# Side-chain swaps in a minibinder against an MSMEG_0570 family protein

The target is an MSMEG_0570 family nitrogen starvation response protein from Gammaproteobacteria: MPEVRFRVRWPDHQQTLCYSPSSTIKDALRLNHPYGVSEFVQRCTAALEHASARVAQKYGMGCGQALAQITVIQSRARPFMDDPDARITVEHFED

The starting design is a 74-residue helical minibinder: SEEEEEYMREELRFAKEMIVENFGISEEDAEEFYEEAVEFYRERAEQVEEGELSDLFNKAVKYMASLFERKLRQ

Predicted structure:
């Protein structure tokens, strides 16, 4: 499956558009499900690392955008990591 | 190889652009961090086997990300 973008709603109501080079991230993230912050970061990190590894298998090197997306997600999540009631939701997948 | 170097540079540039789009980092700082990551890769690529270059690339992206994160905390 080709790349996919997904819209994430953060606990402060901001929405960001995130990227994966593989639609397999749809298997890791449920639409409209309120994830705890740590779980969301863990699921995204694992899925994006997996997606980059698939690119590396095909092209010899991974995907810079996938690895950068992990950093962006981690950085945006940081203010909320110590709030056990904070929730993050994927609102839309865009092919 | 020349094709390998071009792929590495292009992918690092895409990574830089994604971080810049999501955070308020100046273009000047972002370009500096990109160039540092390119040099990180190039200095080490001569010291590893070809099968290790993918892992080195991943480290270069993470190195660049760390420079951005350090700047964002200031």
């Amino acid at each position: 499956m080709p790349e996919v973008r997904f819209r994430v709603r953060w606990p402060d109501h901001q929405q960001t558009l995130c990227y994966s080079p593989s639609s397999t991230i749809k298997d890791a993230l449920r639409l409209n499900h309120p994830y705890g912050v740590s779980e969301f970061v863990q699921r995204c990190t694992a899925a994006l690392e997996h997606a980059s590894a698939r690119v590396a298998q095909k092209y010899g090197m991974g995907c810079g955008q996938a690895l950068a997306q992990i950093t962006v997600i981690q950085s945006r999540a940081r203010p909320f990591m110590d709030d056990p009631d904070a929730r993050i939701t994927v609102e839309h997948f865009e092919d | 190889s020349e094709e390998e170097e071009e792929y590495m540079r292009e992918e690092l540039r895409f990574a830089k652009e994604m971080i810049v789009e999501n955070f308020g980092i100046s273009e000047e700082d972002a370009e500096e961090f990109y160039e540092e990551a390119v040099e990180f890769y190039r200095e080490r690529a001569e010291q590893v086997e070809e099968g290790e270059l993918s892992d080195l690339f991943n480290k270069a992206v993470k190195y660049m990300a760390s420079l951005f994160e350090r700047k964002l905390r200031q």

The site centres on a target loop, Gly60 to Cys63, and the helix that follows it. Binder helix 1 runs along both: Tyr7 and Glu11 hydrogen-bond to the target backbone between Met61 and Gly64, while Met18, Ile19, Asn22 and Phe23 cover the surface around target Ala68 and Val72. From binder helix 3, Phe57 rests on the loop, and Val61 and Ala65 meet target Leu67 and Thr71, respectively.

All structures and binding effects here are computed, not measured, and may be mistaken. Each variant is compared with the parent sequence, meaning the best design so far.

## E11H + L53Y + K62L

E11H + L53Y + K62L is predicted to impair binding severely. In the parent sequence, binder Glu11 hydrogen-bonds to the backbone of target Gly64, while Leu53 and Lys62 only graze the target. The variant cannot be placed reliably. Histidine may be unable to reproduce that bond, but the other swaps could share the blame.

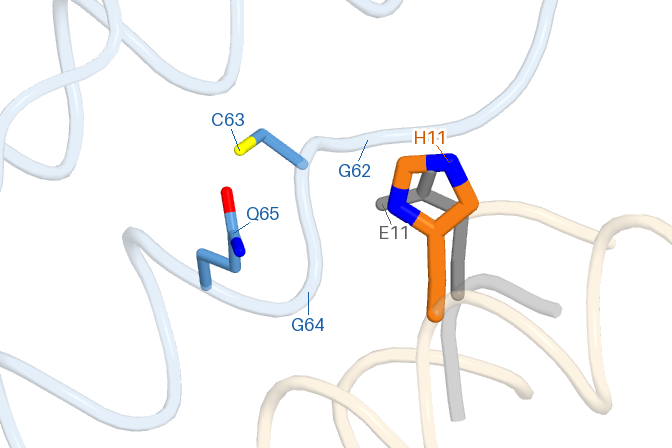
E11H near target Gly64 and Gln65, with the old side chain gray, the new one orange and target residues blue. In every panel, a dashed line is a polar contact in that particular model; the text counts only contacts that most of the models share.

## F14E + A15F + M18F

The F14E + A15F + M18F variant underperforms by a wide margin in silico. Originally, binder Phe14 lies against target Gln65, Ala15 against Gly64, and Met18 across Tyr19, Gln65, Ala68 and Gln69. No trustworthy arrangement emerges afterwards. Plausibly, the new rings crowd closely apposed helices while glutamate removes useful nonpolar surface.

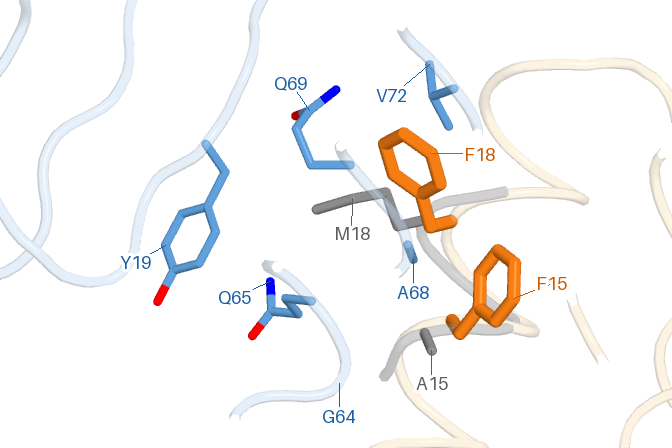
M18F and A15F overlaid on the parent's pose, near target Gly64, Gln65 and Ala68.

## M18G + I19F + S54M

With M18G + I19F + S54M, the design is expected to be a weaker binder. Binder Gly18 gives up nearly all of methionine's packing. Phe19 adds target Thr71 to its Ala68 contact, and Met54, unlike the loosely placed serine, settles against target Ala53 and Gly60, with a backbone hydrogen bond to the latter. These gains apparently cannot offset the gap at position 18 and the loss of binder Tyr7's bonds to the loop.

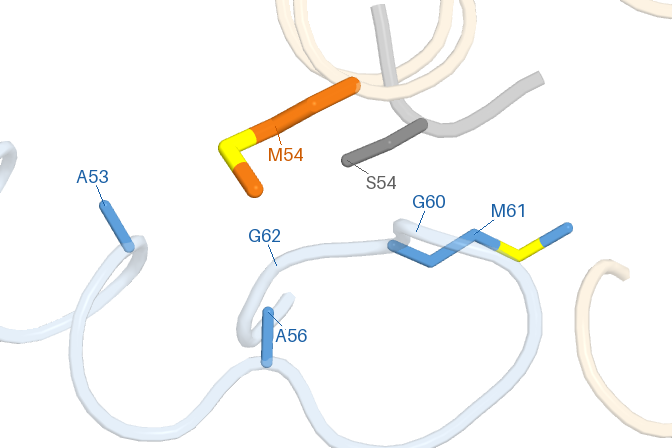
S54M beside target Ala53, Gly60 and Met61.

## M18E + E69N

A large drop in binding is predicted for M18E + E69N. Binder Glu18 hydrogen-bonds to target Gln69 but keeps only Ala68 of methionine's packing partners. Binder Asn69 merely brushes target Thr71, where glutamate had rested. Partly burying a charge costs favorable interactions with water, which may explain some of the decline, though neither swap is tested alone.

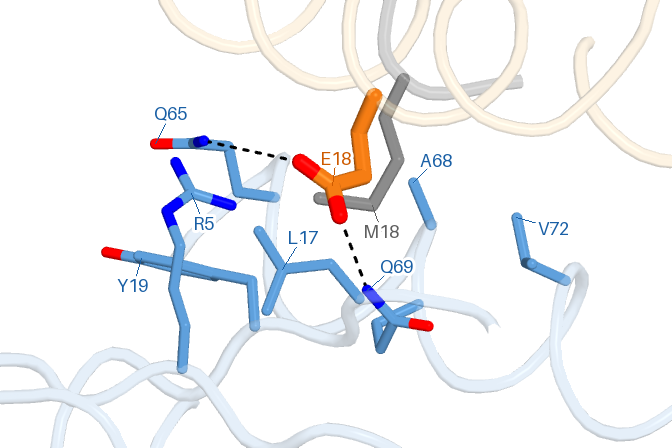
M18E among target Tyr19, Gln65, Ala68 and Gln69.

## E4R + M18L

E4R + M18L outperforms the parent sequence in silico, and both swaps are carried forward. Binder Arg4 touches target Met61 as glutamate did, and binder Met8 now joins it. Leu18 lets go of target Tyr19 but holds Gln65, Ala68 and Gln69. Leucine may cover this patch with less flexibility to lose than methionine, although the charge reversal at position 4 could also contribute.

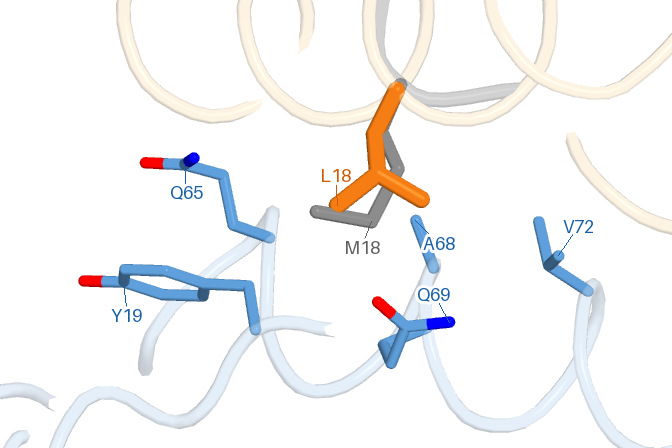
M18L against target Gln65, Ala68 and Gln69.

## A15N + N22M + F23M

Combining A15N + N22M + F23M is expected to give a much weaker binder. In the parent, Ala15 sits against target Gly64, Asn22 and Phe23 share target Val72, and Phe23 also reaches Ser75. The variant has no dependable bound structure to inspect. Crowding by a larger, polar residue at position 15 is one possible cause, and loss of the aromatic ring is another.

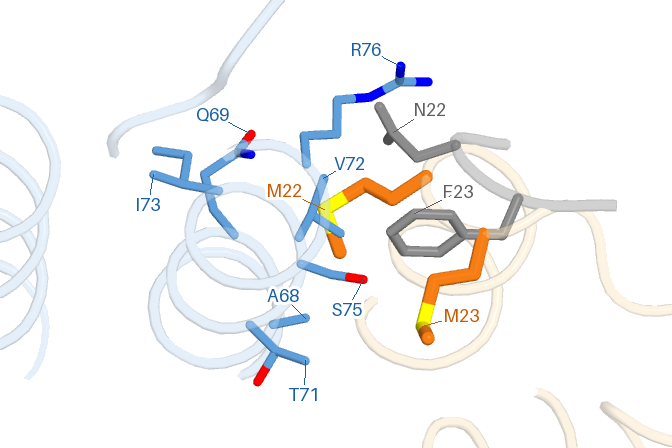
N22M and F23M superimposed on the parent's pose, near target Val72, Ser75 and Arg76.

## I19Y

On its own, I19Y is predicted to impair binding. Binder Ile19 contacts target Ala68, and tyrosine extends this to Thr71 and Val72, but binder Leu18 loses target Gln65. In these surroundings the ring may nudge its neighbours out of place, and its hydroxyl finds no hydrogen-bond partner on the target.

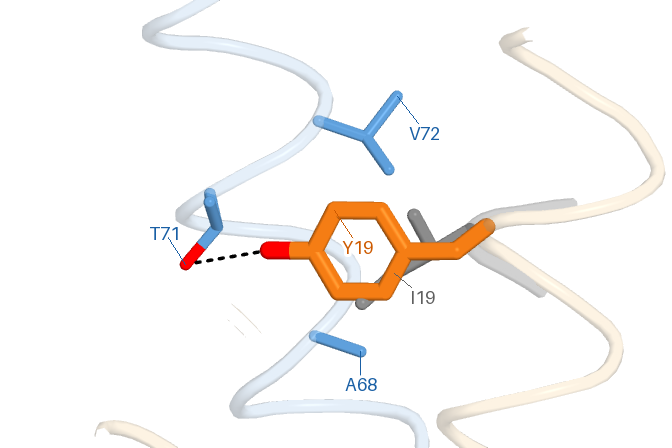
I19Y facing target Ala68, Thr71 and Val72.

## R4N + N22R

R4N + N22R underperforms badly in silico. Binder position 4 still touches target Met61, and position 22 still touches Val72. However, Arg22 bonds to the backbone of target Leu17, and the backbone hydrogen bond that Asn22 made to target Arg76 disappears. A positive charge near Arg76 may be unfavorable, but its effect cannot be separated from removing Arg4.

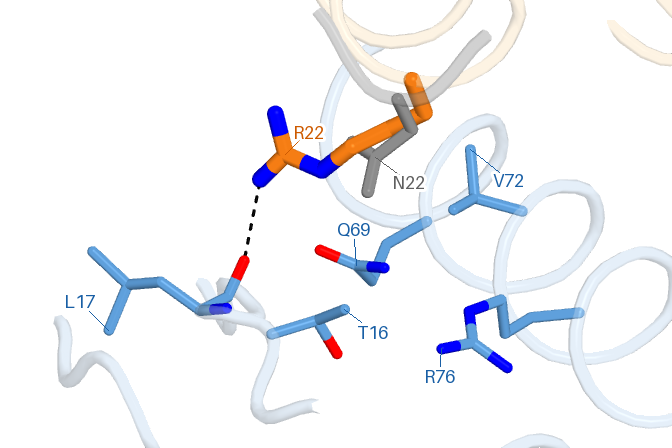
N22R with target Leu17, Val72 and Arg76.

## E11Q + I19M

The pair E11Q + I19M is expected to weaken the binder. Direct contacts are preserved: binder Gln11 bonds to target Gly64, and Met19 lies on Ala68. Elsewhere, binder Tyr7 loses its bonds to the loop and Phe57 leaves target Gly64, while Ser54 gains a bond to Gly60. This rearrangement may matter, but the contacts single out neither swap.

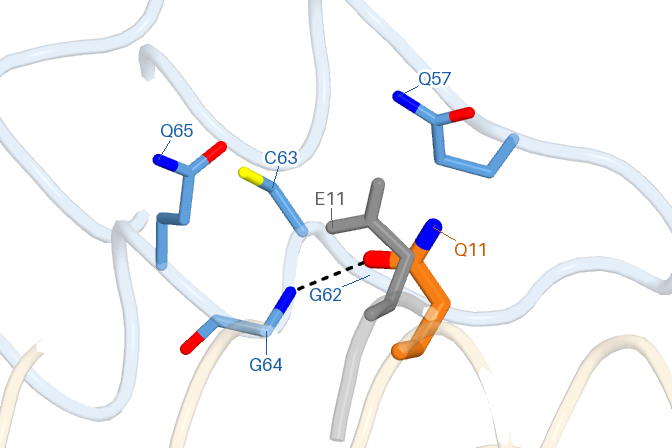
E11Q beside target Cys63, Gly64 and Gln65.

## Y7R

Y7R is predicted to improve binding and enters the parent sequence. Like tyrosine, binder Arg7 lies against target Tyr59 and Met61, but it bonds to the backbone of Tyr59 instead of Met61 and Gly62. Binder Arg4 gains a bond to target Gly60, while Tyr41 leaves Met61. Arginine plausibly suits this loop because its long stem can pack while its tip donates hydrogen bonds to backbone carbonyls.

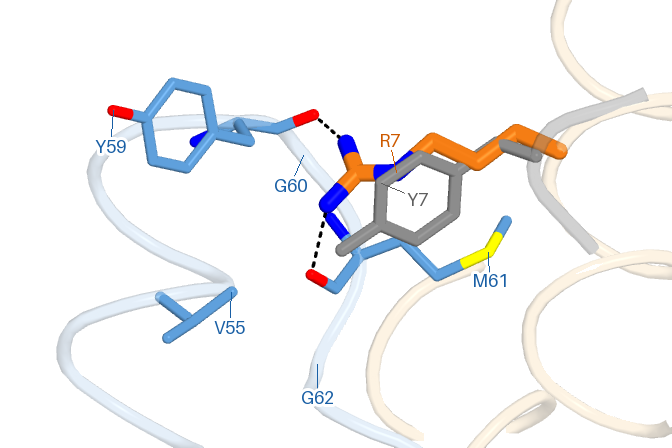
Y7R alongside target Tyr59, Gly60 and Met61.

## L18N

The L18N variant underperforms in silico. Binder Leu18 by now covers target Val72 as well as Gln65, Ala68 and Gln69. Asparagine keeps Gln65 and Ala68 and bonds to Gln69, but loses Val72, and binder Arg7, Phe14 and Glu69 shed contacts too. As with glutamate, a polar bond seems a poor trade for nonpolar coverage here.

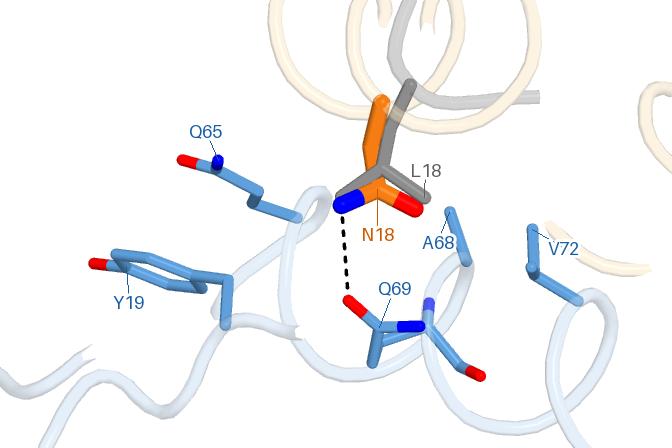
L18N near target Gln65, Ala68, Gln69 and Val72.

## V61W

A weaker binder is expected from V61W. Binder Val61 meets target Leu67, whereas tryptophan spreads onto Ala68 and Thr71 as well. Meanwhile binder Phe57 loses target Gly64, Asn58 loses Leu67, and Arg7 loses its bond to Tyr59. The bulky ring may act as a wedge, gaining contacts at the expense of other residues.

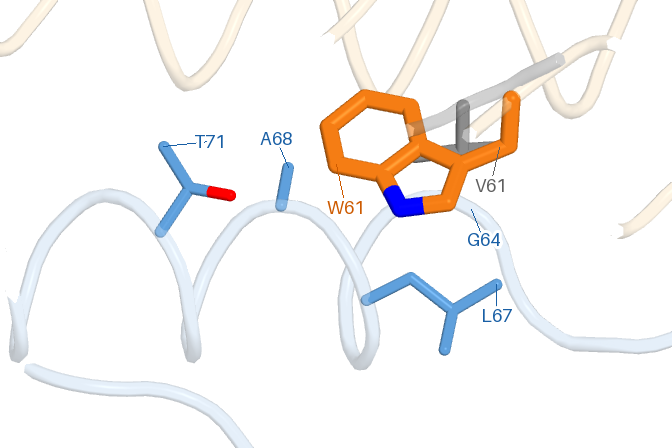
V61W over target Leu67, Ala68 and Thr71.

## E11S

E11S is predicted to impair binding. Binder Ser11 keeps glutamate's hydrogen bond to the backbone of target Gly64, so the contacts do not explain the result. A longer side chain might make that bond with better geometry.

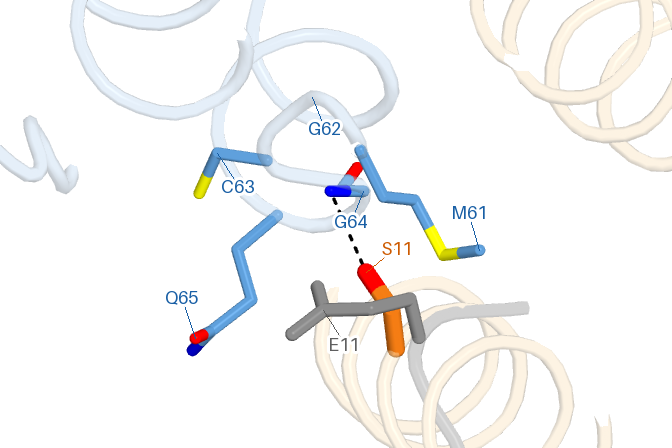
E11S next to target Gly62, Cys63 and Gly64.

## L18F

In silico, L18F greatly underperforms the parent sequence. Binder Phe18 retains all of leucine's partners and adds target Tyr19, but binder Asn22 loses its backbone bond to target Arg76. The rigid ring may be too large for the helices to sit comfortably together, suggesting that shape matters here as well as hydrophobicity.

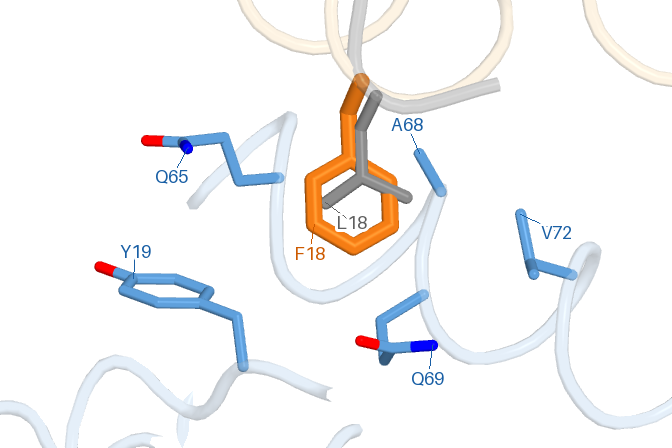
L18F amid target Tyr19, Gln65, Ala68, Gln69 and Val72.

## E11Q + I19Y + A65G

E11Q + I19Y + A65G is expected to be a stronger binder, and all three swaps are kept. Binder Gln11 preserves the bond to target Gly64. Tyr19 reaches beyond Ala68 to Thr71 and Val72, and this time hydrogen-bonds to Thr71, which Gly65 scarcely contacts now that alanine's methyl group is gone. Binder Val61 gains target Ala68 and Glu69 bonds to Ser75, although Arg4, Arg7 and Asn22 lose their previous hydrogen bonds.

Since I19Y alone underperforms, a reasonable inference is that glycine makes room for tyrosine at Thr71. No variant isolates that pairing, however, and positions 7 and 11 also differ from the earlier test.

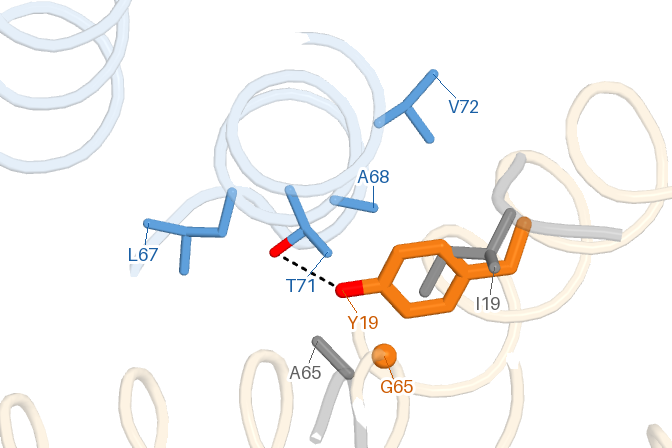
I19Y and A65G around target Ala68, Thr71 and Val72.

## A15P + L18F

A15P + L18F is predicted to impair binding, so the parent sequence stands. Binder Pro15 keeps alanine's contact with target Gly64, and Phe18 again adds target Tyr19. Binder Arg7 loses its packing against Tyr59 and Met61, and Gln11 its bond to Gly64, although a salt bridge forms between binder Lys62 and target Glu49. Proline may distort helix 1, but L18F is already unfavorable alone in an earlier parent.

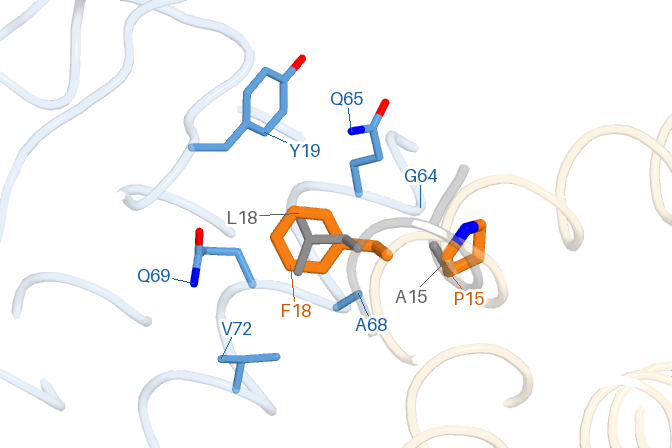
L18F and A15P opposite target Tyr19, Gly64 and Ala68.

## The resulting design

The best design is the E11Q + I19Y + A65G variant, which carries E4R + Y7R + E11Q + M18L + I19Y + A65G relative to the start and far outperforms it in silico. Its interface is predicted with confidence.

Final sequence: SEEREERMREQLRFAKELYVENFGISEEDAEEFYEEAVEFYRERAEQVEEGELSDLFNKAVKYMGSLFERKLRQ

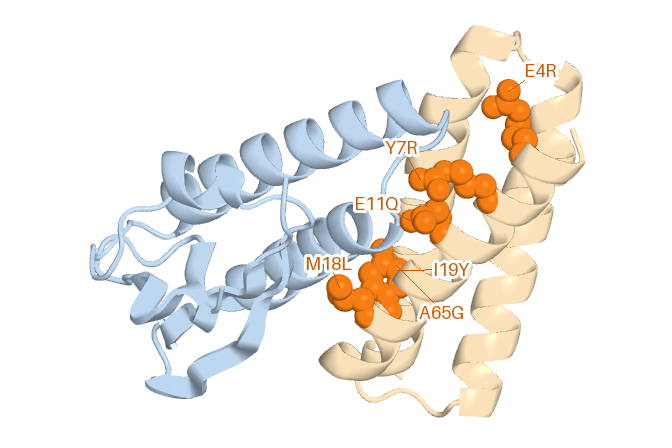
The final complex, with the target pale blue, the binder pale orange and side chains that differ from the start as orange spheres.

## What this target wants from a binder

At the target loop, the predictions favor surrounding Met61 with binder Arg7, Met8 and Phe57 while hydrogen-bonding to the exposed backbone. Arginine is preferred to tyrosine at position 7. Position 11 appears to want a long polar side chain, glutamate or glutamine depending on context, to reach target Gly64.

Along the target helix, they favor a medium-sized aliphatic residue at binder position 18, with leucine preferred to asparagine or phenylalanine. Small Ala15 fits against target Gly64, and compact Val61 against Leu67 and Ala68. Binder Phe14 covers target Gln65, Asn22 and Phe23 cover Val72, and Glu69 bonds to Ser75 and forms a salt bridge with Arg78. Binder Tyr19 is favored only in the combination that includes Gly65 and Gln11, where it bonds to target Thr71.

The predictions argue against polar or aromatic residues at binder position 18, tryptophan at 61 and serine at 11. Enlarging Ala15 or replacing Asn22 also looks risky, though that evidence comes only from combined swaps. Above all, they discourage adding bulk that wins local contacts while displacing those nearby.